# Minibinder variants against a DUF6922 domain-containing protein from Cytophagia

Target sequence: MQPKSSSARPSISKLAFWDVQWESIDFEADSLFVIGKVLNYGTWDDIVAMLRYYGLERVRAEVVHGTYYKKTALSFLCLLLELEEQDFVVYQQRQARRPAWNH

Starting binder sequence: SIRIMGKDDKTGSVVYLDENNDLYLVYDGKITKLLEEARADADKPLKFGDVDVVVFDTKDGTFVAYSKPGEPFSFVKL

The two are predicted to dock like this:
């Protein structure tokens, strides 16, 4: 059974989106961008609205690909989605930047 | 024994797990059962700004109890 998609814009405030035109955001196509902006810069109500709009399965699958999370946002994601820091691209990027002494 | 999962000092609202991991809200002189067999991975609320947040997993999905400043705990399914 396929999940229903939503074409309606979610009840998310403009707060986190100061650097783009609000009206240009495609909440279906730009999902990872929206997830990251809301988690880092949104209100708690924005976060709840975003999570309910996308669903936890989709958020869990996408969120690990984000390029930046504040410490509190990362902690919340790990708690909520039962993920660990090593599941995230940002953690893997930090590992790749370290000198490779074991090589 | 019970585990206090969150308390808002202004309203006196409390969310707690009992010995069976059933979640209850105490507020306004009432005790309301919210969930059965809930699992919380944290011993205390996560602070998200001024909001206290506690995440609970059940066989029926993921739920959040949260308290904005000066408000009793709210409870939502994600």
């Amino acid at each position: 059974m396929q999940p229903k998609s939503s074409s309606a814009r979610p009840s998310i405030s403009k707060l986190a989106f100061w650097d783009v035109q609000w009206e240009s955001i495609d909440f279906e196509a730009d999902s990872l961008f929206v997830i990251g902006k809301v988690l880092n810069y949104g209100t708690w109500d924005d976060i709840v609205a975003m999570l309910r709009y996308y669903g936890l399965e989709r958020v869990r699958a996408e969120v690990v690909h984000g390029t930046y999370y504040k410490k509190t946002a990362l902690s919340f994601l790990c708690l909520l989605l039962e993920l660990e820091e090593q599941d995230f691209v940002v953690y893997q990027q930090r590992q790749a930047r370290r000198p490779a002494w074991n090589h | 024994s019970i585990r206090i999962m969150g308390k808002d000092d202004k309203t006196g609202s409390v969310v707690y797990l009992d010995e069976n991991n059933d979640l209850y809200l105490v507020y306004d002189g009432k005790i309301t059962k919210l969930l059965e067999e809930a699992r919380a991975d944290a011993d205390k609320p996560l602070k998200f700004g001024d909001v206290d947040v506690v995440v609970f997993d059940t066989k029926d999905g993921t739920f959040v109890a949260y308290s904005k400043p000066g408000e009793p705990f709210s409870f939502v399914k994600l």

The site on the Cytophagia DUF6922 domain-containing protein was mostly helical. Its hydrophobic surface included Trp44, Ile47, Leu51, Leu56, Phe76, Leu79 and Leu80. Charged residues included Asp45, Arg52 and, in a loop, Glu82. The 78-residue binder faced this surface with several β-strands and nearby loops.

All structures and outcomes here were predicted by computation, and none was tested experimentally. Each variant was compared with the reference, meaning the best design up to that point, initially the starting binder. All mutations were in the binder.

## Asp41Met

Binder Asp41 sat in a loop, close to the like charge of target Glu82. In the Asp41Met variant, predicted recognition of the target was poorer than in the reference, and the mutation was dropped.

Met41 found no stable contact, although binder Val76 gained one with target Arg52. Removing this negative charge was apparently not enough when the replacement had nothing to rest against.

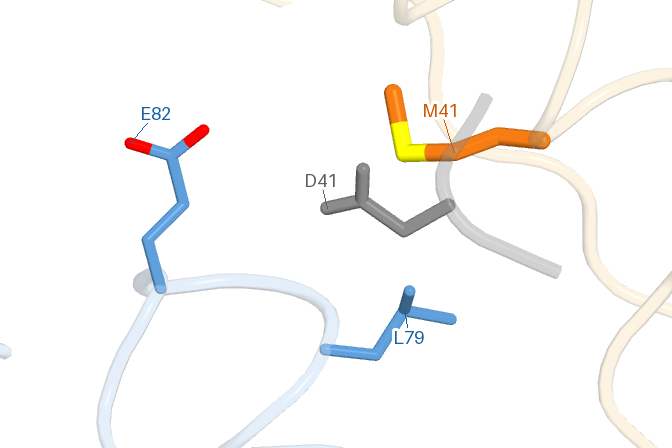
Asp41Met near target Leu79 and Glu82, with the old side chain in gray, the new one in orange and target residues in blue. Here and below, any dashes link polar atoms that lie close in one sampled model; the text counts only contacts that most of the models share.

## Val64Tyr

Binder Val64, on strand 7, lay against target Trp44. Val64Tyr greatly weakened the predicted interaction, so valine stayed.

The variant could not be placed on the target with confidence, leaving no contacts to interpret. A plausible explanation is that tyrosine was too large for the space beside the tryptophan ring.

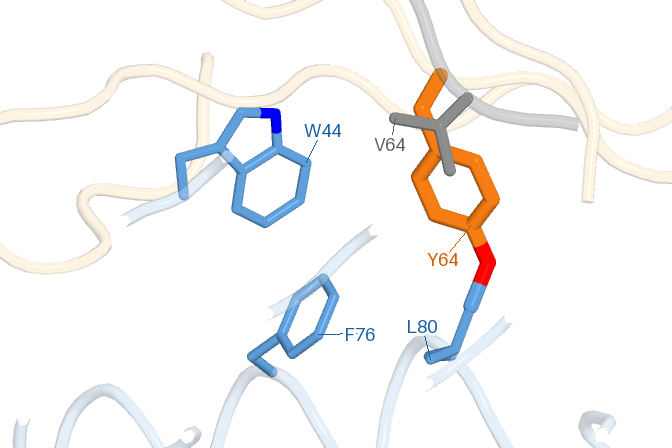
Val64Tyr with target Trp44, Phe76 and Leu80.

## Val53Ser

Binder Val53, on strand 6, also touched target Trp44. Val53Ser led to a loss of predicted affinity and was not kept.

Ser53 still reached Trp44, and binder Leu46 gained a contact with target Leu80. A small, polar hydroxyl side chain was probably a poorer partner for the indole ring than the two methyl groups of valine.

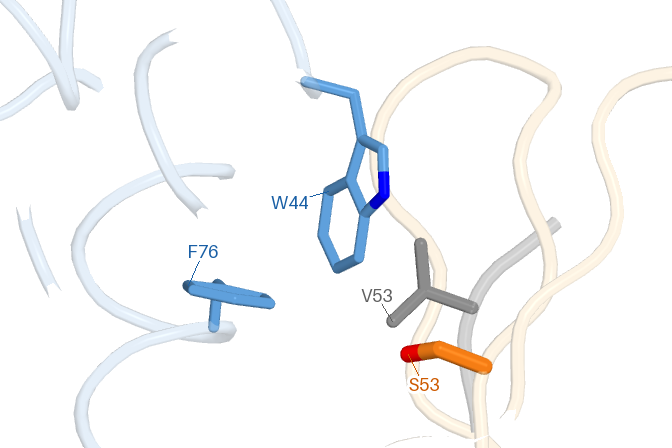
Val53Ser with target Trp44 and Phe76.

## Asp57Lys

Binder Asp57, on strand 6, held its negative charge near target Glu82. Of the reference and the Asp57Lys variant, the better predicted binder was the variant, by a wide margin. It became the reference.

Lys57 lay along Glu82, formed a salt bridge with it and donated a hydrogen bond to the backbone of target Leu79. Binder Ala42 also came into contact with Leu79. The gain likely came from replacing repulsion with attraction, using a side chain long enough to reach the target backbone.

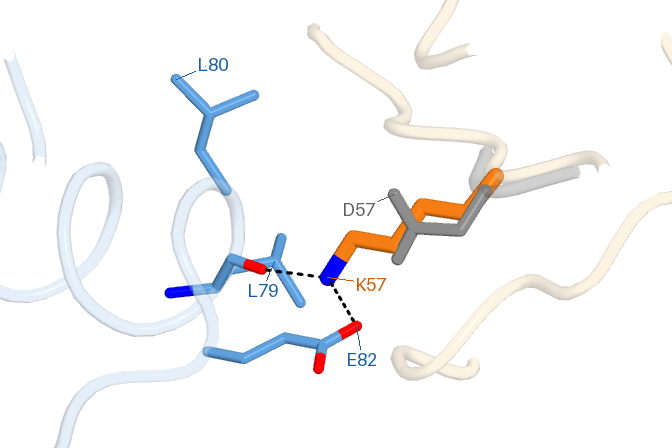
Asp57Lys with target Leu79, Leu80 and Glu82.

## Asp41Met again

With Lys57 in place, binder Asp41 still sat close to target Glu82. In this Asp41Met variant, predicted recognition improved over the reference, and the mutation was carried forward with Asp57Lys.

Met41 now rested against Glu82. Lys57 lost its salt bridge and moved its backbone hydrogen bond from target Leu79 to Leu80, while binder Val55 lost contact with Leu79. The same mutation thus had opposite effects in two backgrounds, perhaps because Lys57 brought the loop into a position where methionine could reach the target.

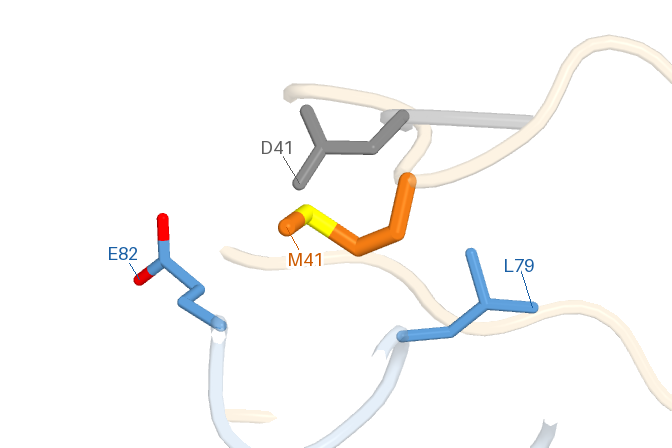
Asp41Met with target Leu79 and Glu82.

## Ala42Phe

Binder Ala42, a loop residue, touched target Leu79. Ala42Phe weakened the modelled interaction and was set aside.

Phe42 touched the same leucine and gained no other partner. The contacts did not explain the loss, though a rigid ring may have been awkward to accommodate in this loop.

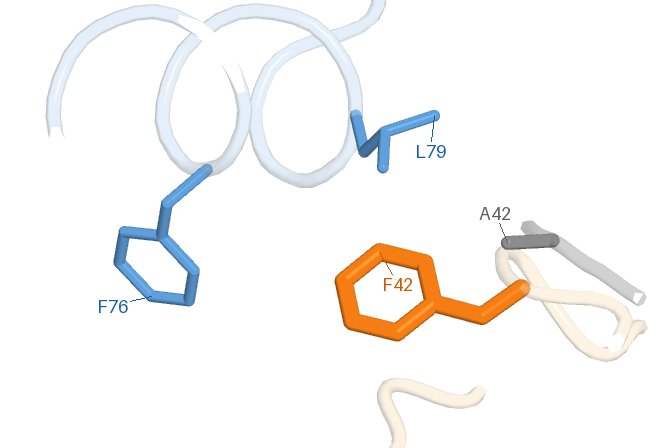
Ala42Phe with target Phe76 and Leu79.

## Val76Trp

Binder Val76, on strand 8, only grazed target Arg52. Val76Trp brought a large loss of predicted affinity, and the reference stood.

Trp76 reached target Val48, Leu51 and Arg52, and some contacts appeared elsewhere, including the salt bridge from binder Lys57 to target Glu82. However, binder Thr62 lost target Leu56, binder Leu78 lost target Leu51, and binder Lys77 lost its backbone hydrogen bond to Arg52. The bulky indole seems to have made its contacts by displacing its neighbours.

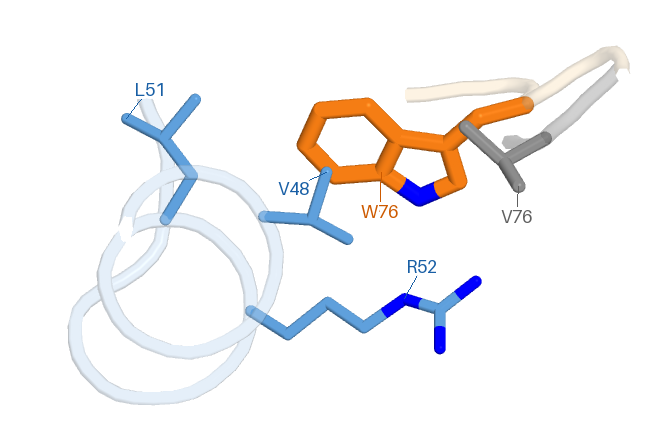
Val76Trp with target Val48, Leu51 and Arg52.

## Met41Trp

Binder Met41 lay against target Glu82. Between the reference and the Met41Trp variant, the reference was predicted to bind far better, so methionine was retained.

Trp41 touched both Leu79 and Glu82 of the target. Binder Val55 regained Leu79 and Lys57 regained its salt bridge, but binder Ala42 lost Leu79 and Lys57 no longer lay along Glu82. The large ring may have disturbed a close fit that flexible methionine allowed, at a cost the salt bridge could not offset.

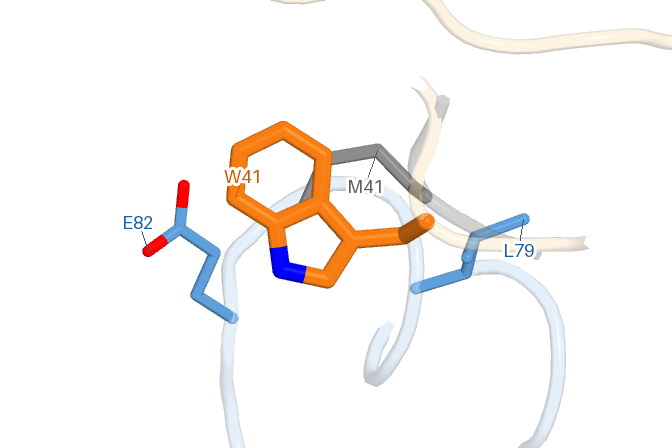
Met41Trp with target Leu79 and Glu82.

## Val55Met

Binder Val55, on strand 6, contacted target Leu80. In the Val55Met variant, predicted recognition was about equal to that of the reference, and valine was kept.

Met55 spanned target Phe76, Leu79 and Leu80, and binder Met41 also reached both leucines. Binder Lys57 traded its hydrogen bond to Leu80 for the salt bridge, while binder Phe48 lost target Ala73. These gains and losses may have roughly cancelled.

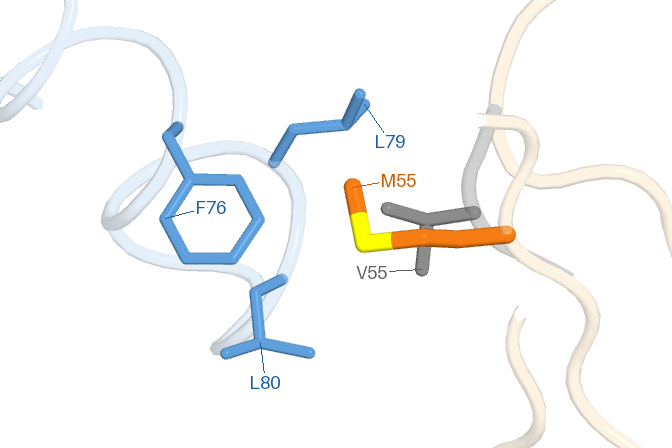
Val55Met with target Phe76, Leu79 and Leu80.

## Ala42Arg

The methyl group of binder Ala42 met target Leu79. Ala42Arg left the predicted interaction essentially unchanged and was not adopted.

Arg42 kept that contact, and binder Met41 and Val55 also reached Leu79. Since arginine was tolerated where phenylalanine was not, shape or flexibility probably mattered more here than size alone.

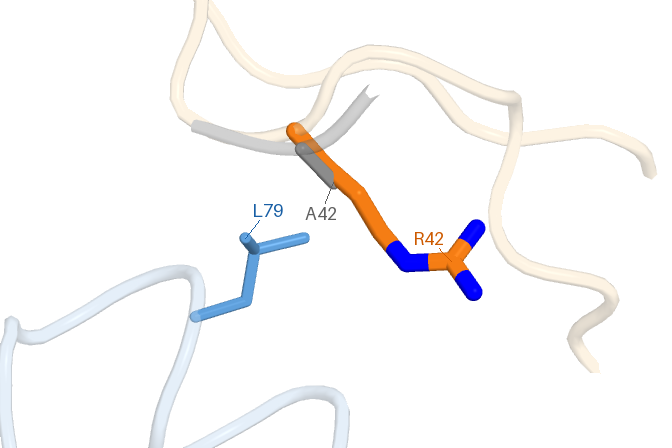
Ala42Arg with target Leu79.

## Tyr66Phe

Binder Tyr66, on strand 7, leaned on target Trp44. Tyr66Phe gave about the same predicted affinity as the reference, and tyrosine stayed.

Phe66 preserved the contact with Trp44, suggesting that the hydroxyl group contributed little.

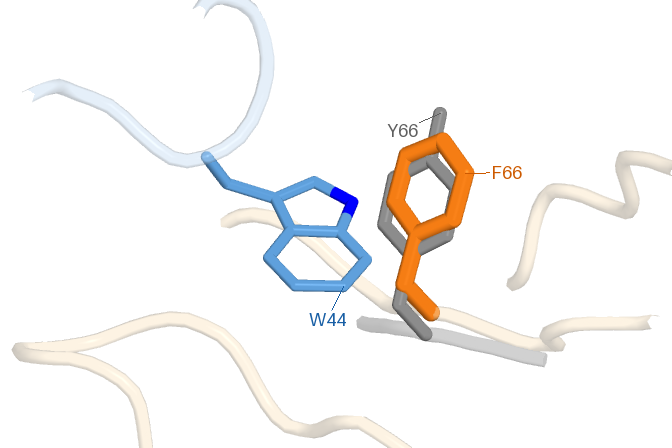
Tyr66Phe with target Trp44.

## Phe48Glu

Binder Phe48, on strand 5, touched target Ile47, Ala73 and Phe76. Of the reference and the Phe48Glu variant, neither was clearly the better predicted binder, so the reference remained.

Glu48 lay against target Trp44 and Ile47 and formed a salt bridge with target Lys70. That charge pair may have made up for the lost contacts with Ala73 and Phe76.

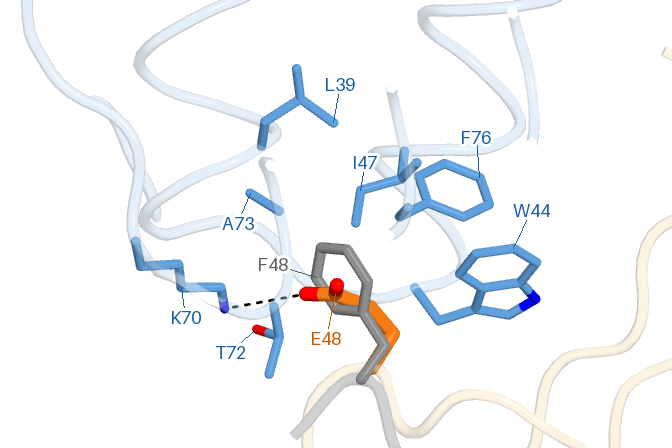
Phe48Glu with target residues including Trp44, Ile47, Lys70, Ala73 and Phe76.

## Lys57Tyr

Binder Lys57 lay along target Glu82 and hydrogen-bonded to the backbone of target Leu80. In the Lys57Tyr variant, predicted recognition was poorer than in the reference, and lysine was retained.

Tyr57 hydrogen-bonded to the target backbone at Leu79 and Leu80 and touched Leu80 and Glu82. Binder Val55 gained contact with Leu79 as binder Ala42 lost it. A positive charge near Glu82 was probably useful even without a direct salt bridge, and neutral tyrosine could not supply one.

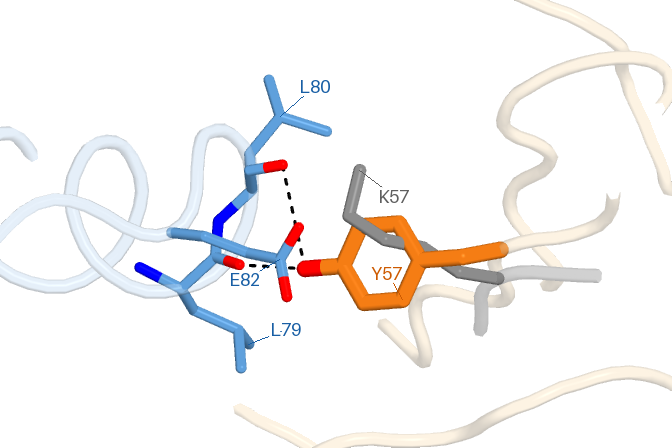
Lys57Tyr with target Leu79, Leu80 and Glu82.

## Glu37Asn

Binder Glu37 sat in a loop and made no lasting contact with the target. Glu37Asn left the modelled interaction much as it was, and the mutation was not kept.

Asn37 made no such contact either. The position was likely too far from the target for its charge to matter.

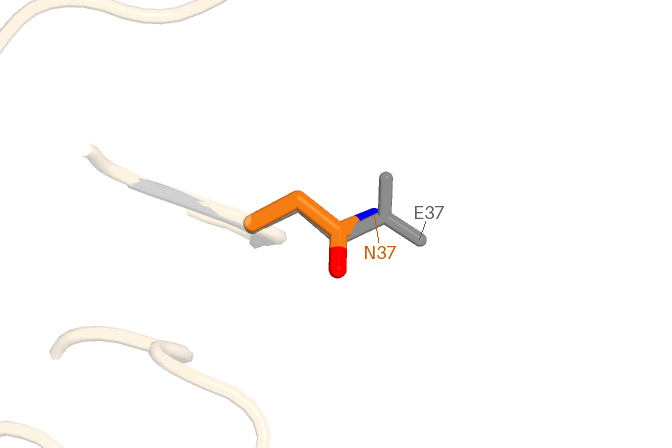
Glu37Asn, with no target residue near enough to be drawn.

## Phe48Leu

The ring of binder Phe48 still sat against target Ile47, Ala73 and Phe76. Phe48Leu produced a gain in predicted affinity, and the variant became the reference.

Leu48 kept Ile47 and Phe76 and reached target Trp44 and Thr72 in place of Ala73. Binder Val55 gained target Phe76, and binder Leu78 shifted from target Leu56 to Val48. The smaller, branched side chain probably let the sheet settle more snugly while keeping the hydrophobic character that glutamate lacked.

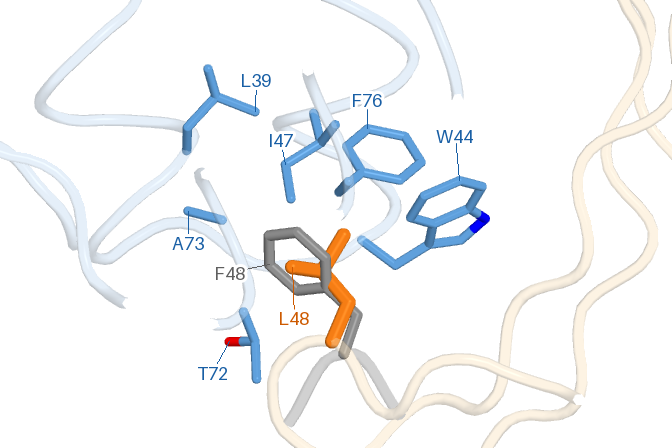
Phe48Leu with target residues including Trp44, Ile47, Thr72, Ala73 and Phe76.

## Tyr66Phe again

With Leu48 in place, binder Tyr66 still contacted target Trp44. Neither the reference nor this Tyr66Phe variant was predicted to bind appreciably better, so tyrosine remained.

Phe66 again kept the contact, and the hydroxyl appeared dispensable in both backgrounds.

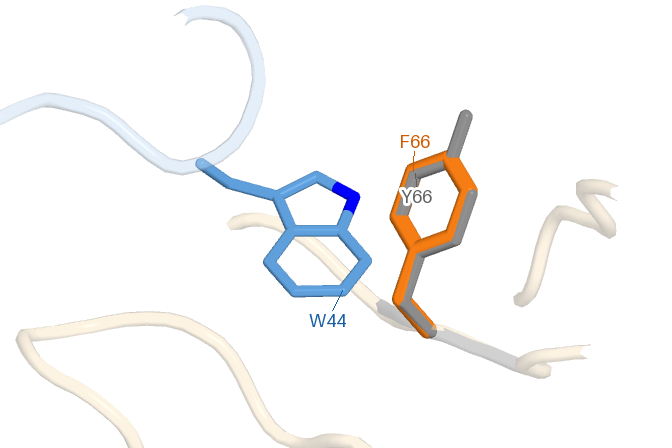
Tyr66Phe beside target Trp44.

## The resulting design and the target's preferences

The best design overall was Asp41Met + Phe48Leu + Asp57Lys. It was predicted to bind far better than the starting binder, and its interface was modelled with confidence.

Final binder sequence: SIRIMGKDDKTGSVVYLDENNDLYLVYDGKITKLLEEARAMADKPLKLGDVDVVVFKTKDGTFVAYSKPGEPFSFVKL

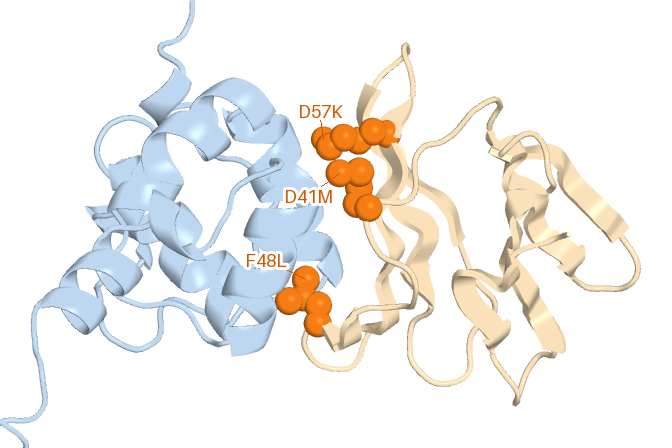
The whole final complex, with the target in pale blue, the binder in pale orange and side chains that differ from the start as orange spheres.

The predictions favored compact hydrophobic side chains against the target helices. Binder Leu48, Val51, Val53, Val64 and Tyr66 surrounded target Trp44, while binder Leu46, Leu48, Val53 and Val55 covered target Phe76. Leucine was the best residue tried at binder position 48. Position 55 accepted valine or methionine, and position 66 tyrosine or phenylalanine.

Near target Glu82, the predictions favored lysine at binder position 57 and, once it was present, methionine at 41, with alanine or arginine at 42. The best design also had salt bridges from binder Arg39 to target Glu82 and from binder Lys68 to target Asp45, along with contacts from binder Thr62, Lys77 and Leu78, although none of these positions was varied.

The predictions disfavored aspartate or tyrosine at binder position 57, serine at 53, and bulky aromatic rings at 41, 42, 64 and 76. Added contacts alone were a poor guide, especially when a larger side chain cost its neighbours theirs.